User: The target is a bacterial protein described as a translation initiation inhibitor, and the binder is an antibody Fv.

Target: MKRINSAPGTIGPVGPYSQAVISGNLVFTAGQIPAFDGLDSQPETFEEQVRQTLRNLEAILIEAGSDFDHVIKVNSYLTDPAQLEPFNRVYSEVLGHAPPARTTVCVSLWGVSLEIDCIAQLKEA

Starting antibody: VH: EVQLQQSGVELVRAGSSVKMSCKASGYTFTKGYMNWVKQRPGQGLEWIGYNSFHDGTAAYNEKFKGKTTLTVDKSSSTAYMQLRSLTSEDSAVYFCARRGLDLFILGWVYWGQGTTLTVSS VL: DIQMTQIPSSLSASLGDRVSISCRASQDIYKDLNWYQQKPDGTIKLLIYFASKLASGVPSRFSGSGSGTDYSLTISNLEQEDIATYFCQQKYTPTTTFGGGTKLEIK

Modelled complex:
Amino acid sequence: MKRINSAPGTIGPVGPYSQAVISGNLVFTAGQIPAFDGLDSQPETFEEQVRQTLRNLEAILIEAGSDFDHVIKVNSYLTDPAQLEPFNRVYSEVLGHAPPARTTVCVSLWGVSLEIDCIAQLKEA
Amino acid sequence: EVQLQQSGVELVRAGSSVKMSCKASGYTFTKGYMNWVKQRPGQGLEWIGYNSFHDGTAAYNEKFKGKTTLTVDKSSSTAYMQLRSLTSEDSAVYFCARRGLDLFILGWVYWGQGTTLTVSS
Amino acid sequence: DIQMTQIPSSLSASLGDRVSISCRASQDIYKDLNWYQQKPDGTIKLLIYFASKLASGVPSRFSGSGSGTDYSLTISNLEQEDIATYFCQQKYTPTTTFGGGTKLEIK
Repeated sequence: MKRINSAPGTIGPVGPYSQAVISGNLVFTAGQIPAFDGLDSQPETFEEQVRQTLRNLEAILIEAGSDFDHVIKVNSYLTDPAQLEPFNRVYSEVLGHAPPARTTVCVSLWGVSLEIDCIAQLKEA
Repeated sequence: EVQLQQSGVELVRAGSSVKMSCKASGYTFTKGYMNWVKQRPGQGLEWIGYNSFHDGTAAYNEKFKGKTTLTVDKSSSTAYMQLRSLTSEDSAVYFCARRGLDLFILGWVYWGQGTTLTVSS
Repeated sequence: DIQMTQIPSSLSASLGDRVSISCRASQDIYKDLNWYQQKPDGTIKLLIYFASKLASGVPSRFSGSGSGTDYSLTISNLEQEDIATYFCQQKYTPTTTFGGGTKLEIK
């Protein structure tokens, strides 16, 4: 079992957790948020916040030896149902060509508009 | 108490430039964005652009790109707006504004008092 | 750019009244809409964010609602201090835009 604490260009963990854990051929990521250098570094618009969150997720996957082509499950956490359509618009651009299984719910979050985690497989050597 | 203190009233000649400031007091902002807004007499509000305190980059409303230059001094928590080639249409009150420290609140909580610019011929 | 149409441009009402101000966006803004109050001395204060959420310290007689393109600010039980101009703002697109404002007077 291998633990990933950070990846280039991402905020490190903001609590007592690893950014990713690798077990067997599977990568389990922590939830990624739109910030890249502290919570007040978030982009101004929601769609750019989605893009930043996906960039952070991709960086963690790459550091773990995976990528977006190997994602099998995504969990998405929004704060209001009105966000779903703009979320899907950006999400489809990044993950829509071979979409993984996905769950999306609306919940309260800590000073962010969304959070995304995923489960991926390691790349083939 | 956190306040945005803007520079004082400006009376300037047409064709010249002016630089106004917006300084935070009661807190040191090292990250986030400072927005600038124009209000002509008896009219609504118009967004000019913002600076990022994180990296100093600016974004502009296309209407203002040739008119304005936005900068920040991170060490003094001060944002600056320069207006060039002034005309009577630039006579307005200019506000700085940003999000507050409670990151659950998504609107602009902090507003400066406004700087009144009068451009004379 | 998203055009924000705010109605009415001015409003006269009595103390204790309930009034509503309308704000319409030229396209869906996914509830990313704020309301601001500008007092006669020019000072500006956030009232409502994300269409319906009350900013800290704002009296509960202010409320916001709406989705899609149509939004409203409601002020119940008007007080003298509510004399102001009210603006909506969409923050969905990179170029944020404001409504034309509603000047509220107490008769």

What is the site like?

Model: It is a strongly acidic surface of loops and helices, spanning target Phe36 to Glu47, Asp80 to Arg89, and the loop around Gly111. Numbering runs sequentially along each chain, without an antibody scheme. All structures and binding outcomes here are computational estimates, and none has been measured.

User: What does heavy-chain p.Ser52Phe do in the first round?

Model: Ser52, in CDR-H2, has no consistent contact with the target. The change is predicted to be advantageous, and this design becomes the current lead. The new ring rests against target Phe36, probably burying nonpolar surface that serine cannot reach.

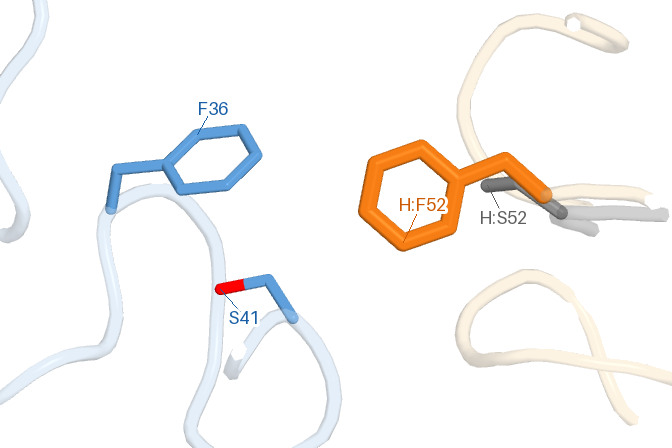
Heavy-chain p.Ser52Phe is shown beside target Phe36 and Ser41, with the old side chain gray, the new one orange and target residues blue. The close-ups each come from a single predicted structure, whose polar contacts are dashed; the text goes by what most predictions agree on, which may be fewer bonds.

User: What about heavy-chain p.Thr57Ser + light-chain p.Thr95Pro?

Model: Neither threonine, in CDR-H2 and CDR-L3 respectively, steadily touches the target. Predicted binding is much weaker, so the pair is dropped. The replacements make no steady contact either, but the interface shifts elsewhere. Heavy-chain Tyr33 and Asn35 gain hydrogen bonds to target Ser41 and Glu44, while light-chain Tyr92 loses its bond to target Glu47, and packing against target Asp37 and Asp80 is reduced. Altered loop shape may be responsible, though neither change can be blamed individually.

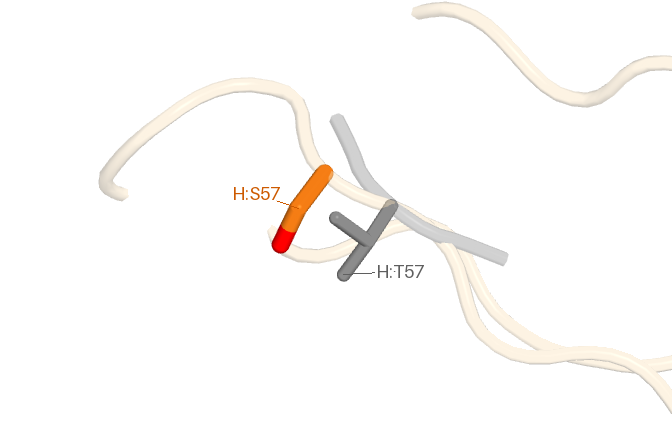
Heavy-chain p.Thr57Ser is shown with no target residue near enough to draw.

User: And heavy-chain p.Tyr33Asp + p.Asn35Arg?

Model: In CDR-H1, Tyr33 lies against target Gln42, Pro43 and Glu44 and hydrogen-bonds to the Gln42 backbone, while Asn35 only grazes Glu44. The pair is predicted to be severely damaging and is discarded. No reliable bound arrangement emerges. Trading the ring for a negative charge near target Glu44 is a plausible cause, but the bulky arginine may also contribute.

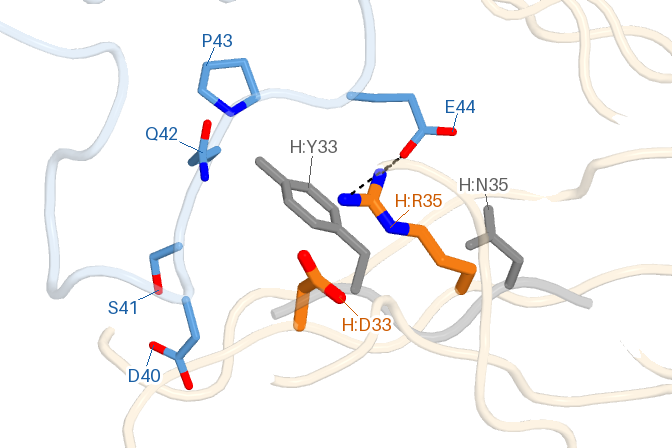
Heavy-chain p.Tyr33Asp + p.Asn35Arg is shown with target Asp40 through Glu44.

User: How does light-chain p.Lys91Ser fare?

Model: This CDR-L3 lysine forms a salt bridge with target Glu44 and a hydrogen bond to its backbone. The variant is predicted to bind far worse, so lysine stays. Its placement on the target is uncertain, but a short, neutral serine presumably cannot replace those interactions.

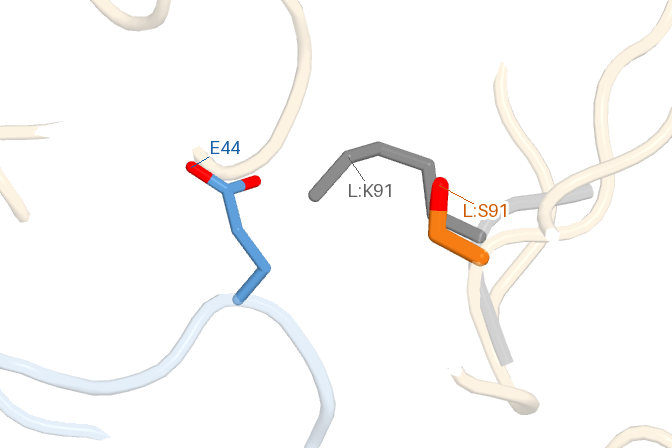
Light-chain p.Lys91Ser appears beside target Glu44.

User: What happens with heavy-chain p.Leu103Pro?

Model: Leu103, in CDR-H3, sits against target Leu39 and Gly111. Proline is predicted to be tolerated, with no clear gain, so the current lead keeps leucine. Proline touches the same residues, suggesting that either nonpolar side chain can cover this patch.

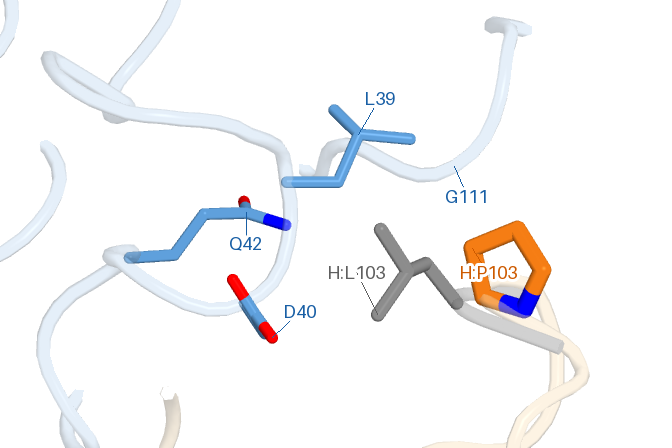
Heavy-chain p.Leu103Pro is shown with target Leu39, Asp40, Gln42 and Gly111.

User: And light-chain p.Pro94Leu?

Model: Pro94, in CDR-L3, just brushes target Thr45. Predicted binding is essentially unchanged, and the change is not kept. Leucine makes the same glancing contact, so this position probably contributes little.

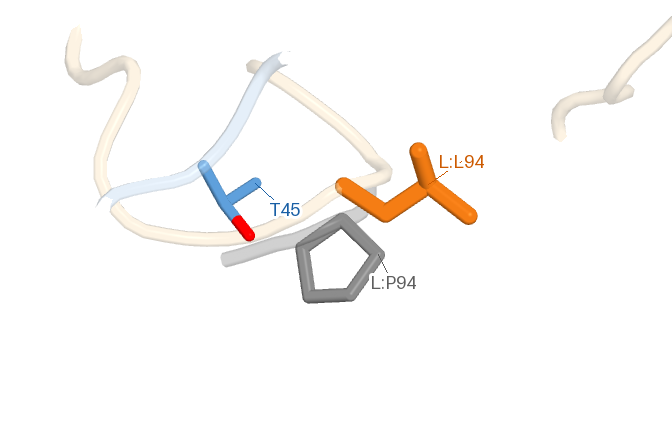
Light-chain p.Pro94Leu appears next to target Thr45.

User: What does heavy-chain p.Phe52Thr do?

Model: It replaces the ring lying against target Phe36. Predicted binding is far weaker than for the current lead, which stands. Threonine finds no lasting contact, and nearby heavy-chain His54 loses its packing and hydrogen bond with target Asp37. The ring may therefore also help position CDR-H2.

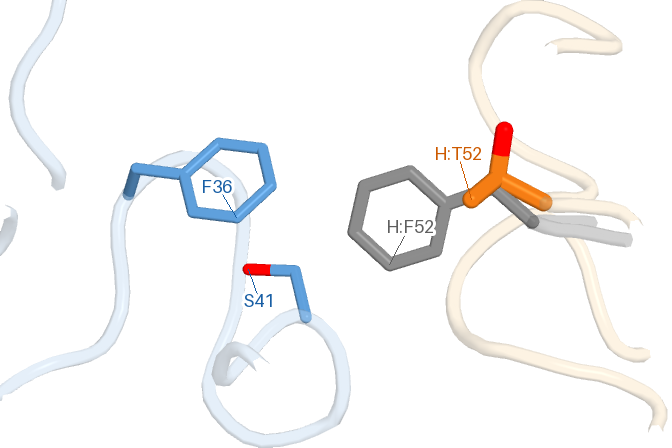
Heavy-chain p.Phe52Thr is shown with target Phe36 and Ser41.

User: How about heavy-chain p.Tyr33Leu?

Model: This is the tyrosine that covers target Gln42 to Glu44 and bonds to the Gln42 backbone. Leucine is predicted to be highly damaging and is rejected. The complex cannot be modelled with confidence. Nonpolar bulk alone seems insufficient, perhaps because leucine lacks both the flat ring and the hydroxyl.

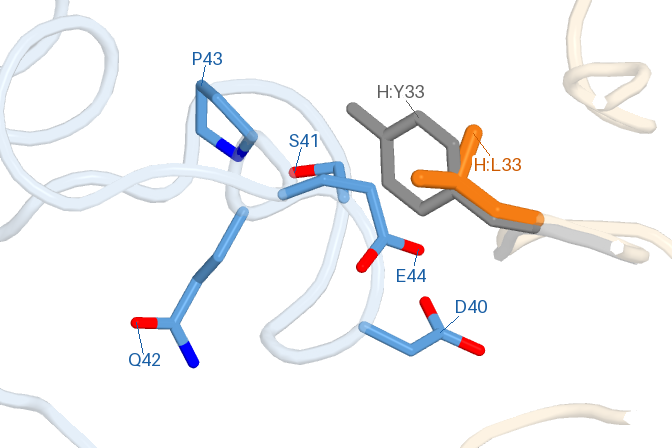
Heavy-chain p.Tyr33Leu is overlaid on the earlier design's pose, beside target Asp40 through Glu44.

User: What comes of heavy-chain p.Phe52Trp + light-chain p.Thr93Phe?

Model: Heavy-chain Phe52 contacts target Phe36, while light-chain Thr93, in CDR-L3, scarcely reaches target Thr45. This design is predicted to bind much worse and is set aside. It gives no dependable contacts to inspect. Both replacements are larger and could crowd the interface, but this round cannot separate their effects.

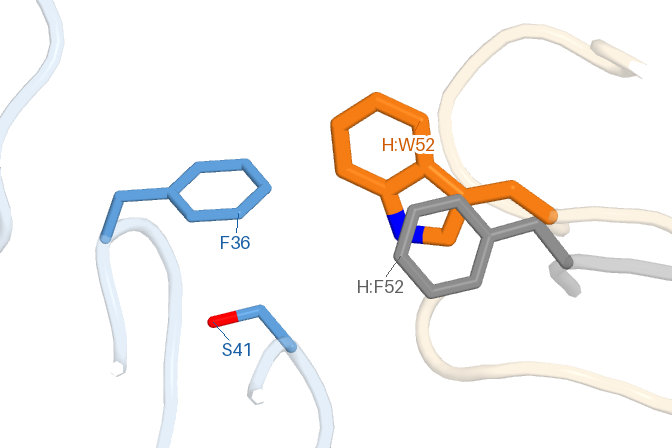
Heavy-chain p.Phe52Trp appears with target Phe36 and Ser41.

User: And light-chain p.Tyr30Ile?

Model: Tyr30, in CDR-L1, hydrogen-bonds to target Glu85 and Arg89 and leans on Glu85 and Pro86. Predicted binding becomes much weaker, so tyrosine remains. The variant has no convincing docked position. Isoleucine's side chain cannot form hydrogen bonds, and its branched shape probably fits this helix less well.

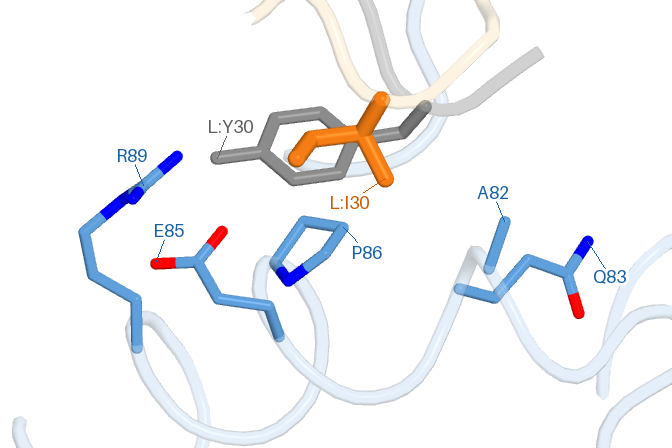
Light-chain p.Tyr30Ile is shown with target Ala82, Gln83, Glu85, Pro86 and Arg89.

User: What about heavy-chain p.Tyr33Pro?

Model: Tyr33 supplies the packing and backbone hydrogen bond along target Gln42 to Glu44. The change is predicted to be strongly damaging and is not adopted. No trustworthy complex results. As with aspartate and leucine, losing the tyrosine's contacts is a likely cause, and proline might also distort the backbone.

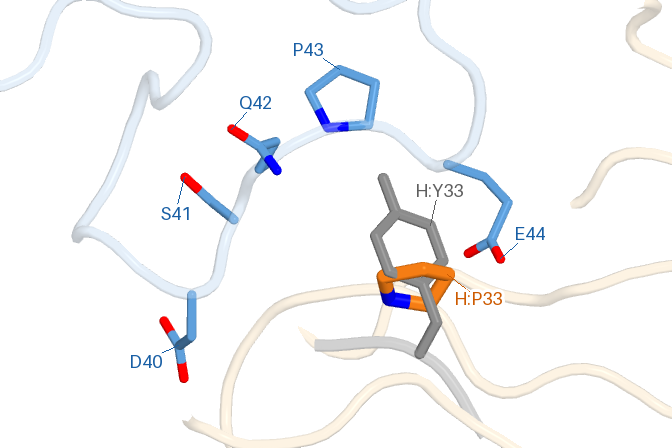
Heavy-chain p.Tyr33Pro appears beside target Asp40 through Glu44.

User: How does heavy-chain p.Phe52Ile compare?

Model: In the current lead, Phe52 meets target Phe36. The isoleucine variant is predicted to bind worse, though less drastically than the threonine one, and phenylalanine stays. Isoleucine still touches Phe36, so the contacts alone do not explain the drop. An aromatic ring may simply fit that partner more closely.

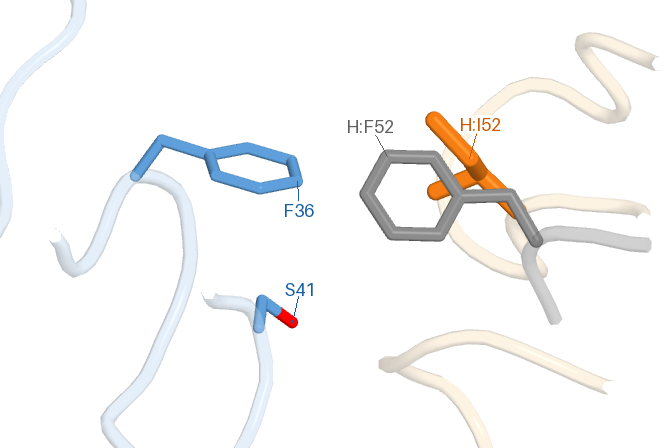
Heavy-chain p.Phe52Ile is shown with target Phe36 and Ser41.

User: What does light-chain p.Lys31Glu do?

Model: This CDR-L1 lysine lies against target Asp80 and Ala82, forming a salt bridge with Asp80. Reversing its charge is predicted to be very damaging, so lysine is retained. The bound geometry is unresolved, but glutamate would be expected to turn attraction into repulsion.

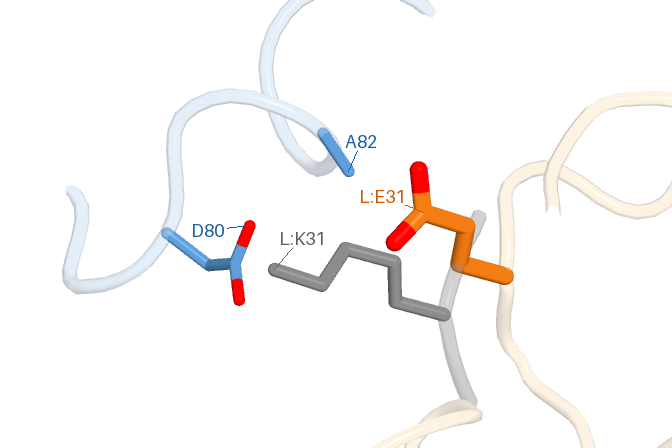
Light-chain p.Lys31Glu appears with target Asp80 and Ala82.

User: And heavy-chain p.Leu103Pro + p.Phe104Asn?

Model: In CDR-H3, Leu103 touches target Leu39 and Gly111, and Phe104 touches target Trp110 and Gly111. Predicted binding is stronger, and both changes join Phe52 in the current lead. Proline keeps leucine's partners, while asparagine exchanges ring packing for a hydrogen bond to the Gly111 backbone. Since proline alone makes little difference, the gain appears to depend on asparagine, at least alongside proline. A small polar group may suit that exposed backbone.

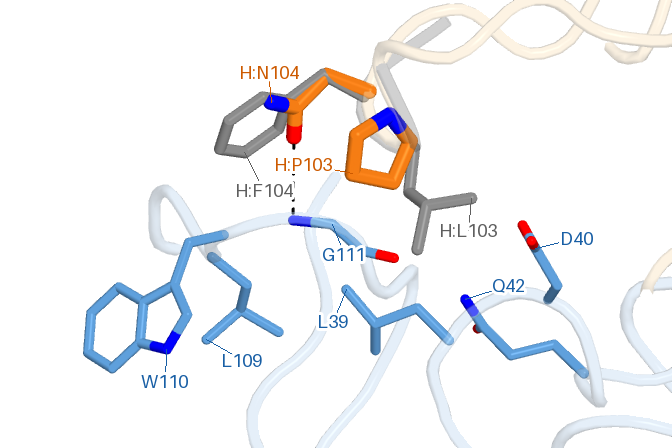
Heavy-chain p.Leu103Pro + p.Phe104Asn is shown with target Leu39, Asp40, Gln42, Leu109, Trp110 and Gly111.

User: What happens with light-chain p.Tyr30Arg?

Model: Tyr30 now hydrogen-bonds to target Glu85 and rests on Glu85 and Pro86. The variant is predicted to bind far worse, leaving the current lead unchanged. It cannot be placed reliably on the target. Arginine could in principle pair with Glu85, but target Arg89 is nearby, and the isoleucine result also suggests a need for tyrosine's ring and hydroxyl.

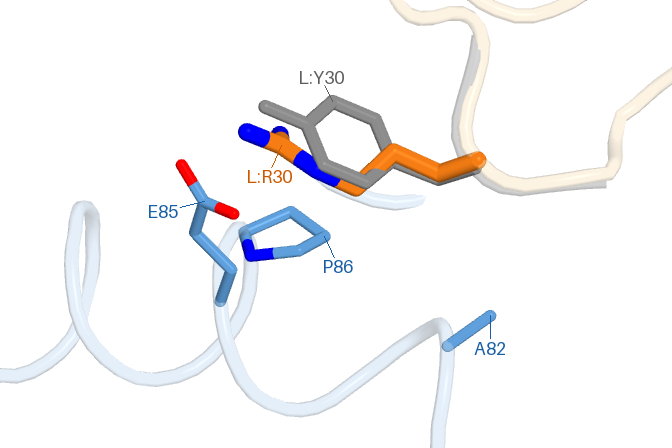
Light-chain p.Tyr30Arg is overlaid on the earlier design's pose, beside target Ala82, Glu85 and Pro86.

User: How about heavy-chain p.Asp102Pro?

Model: Asp102, in CDR-H3, has no stable target contact. The change is predicted to be advantageous and enters the current lead. Proline settles against target Leu39. Heavy-chain Arg98 gains a salt bridge with target Asp40, heavy-chain Arg99 bonds to the target Gln42 backbone, and heavy-chain His54 reaches target Phe36. In exchange, heavy-chain Lys31 stops packing against target Asp40, and heavy-chain Pro103 and Asn104 lose their contacts with target Gly111. Proline may reshape the loop while removing a negative charge near an acidic surface.

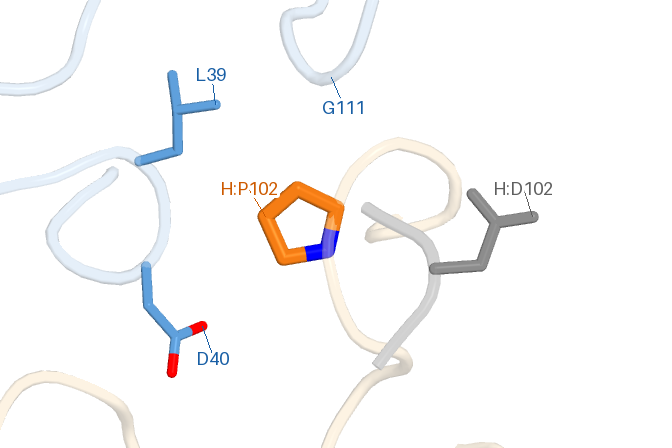
Heavy-chain p.Asp102Pro appears with target Leu39, Asp40 and Gly111.

User: Which design is best overall?

Model: It carries heavy-chain p.Ser52Phe + p.Asp102Pro + p.Leu103Pro + p.Phe104Asn, with the light chain unchanged. It is predicted to bind far better than the starting antibody, and its interface is modelled with confidence.

Final antibody: VH: EVQLQQSGVELVRAGSSVKMSCKASGYTFTKGYMNWVKQRPGQGLEWIGYNFFHDGTAAYNEKFKGKTTLTVDKSSSTAYMQLRSLTSEDSAVYFCARRGLPPNILGWVYWGQGTTLTVSS VL: DIQMTQIPSSLSASLGDRVSISCRASQDIYKDLNWYQQKPDGTIKLLIYFASKLASGVPSRFSGSGSGTDYSLTISNLEQEDIATYFCQQKYTPTTTFGGGTKLEIK

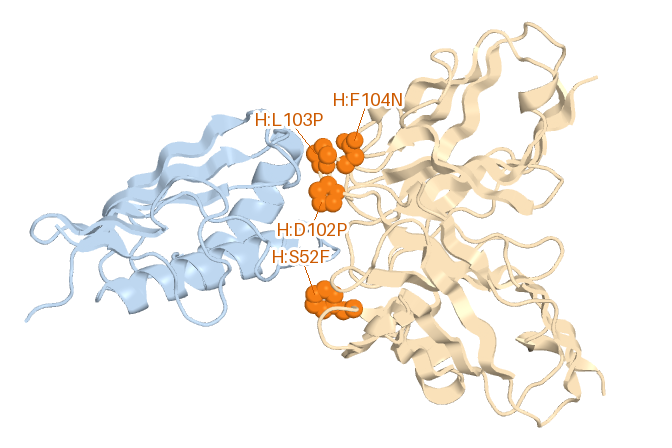
The whole final complex shows the target in pale blue and the binder in pale orange, with side chains that differ from the start as orange spheres.

User: What does this target want from a binder?

Model: The predictions favor positive charges facing its acidic residues, notably light-chain Lys31 at target Asp80 and light-chain Lys91 at target Glu44. Heavy-chain Lys31, Arg98 and Arg99 add modelled salt bridges across target Asp37, Asp40 and Glu44, although no round tests them.

They also favor well-fitted aromatic rings: heavy-chain Phe52 against target Phe36, heavy-chain Tyr33 along target Gln42 to Glu44, and light-chain Tyr30 at target Glu85, Pro86 and Arg89. The untested light-chain Tyr92 similarly combines packing with hydrogen bonds around target Glu47. In CDR-H3, they favor heavy-chain Pro102 against target Leu39, followed by Pro103 and Asn104, whose final role may lie more in loop shape than in direct contact.

The predictions argue against removing those light-chain lysines, placing acidic side chains opposite the target's own, or replacing the tested rings at heavy-chain 33 and 52 and light-chain 30 with nonaromatic residues. They also counsel care at loop positions without direct contacts, where changes can shift predicted binding in either direction.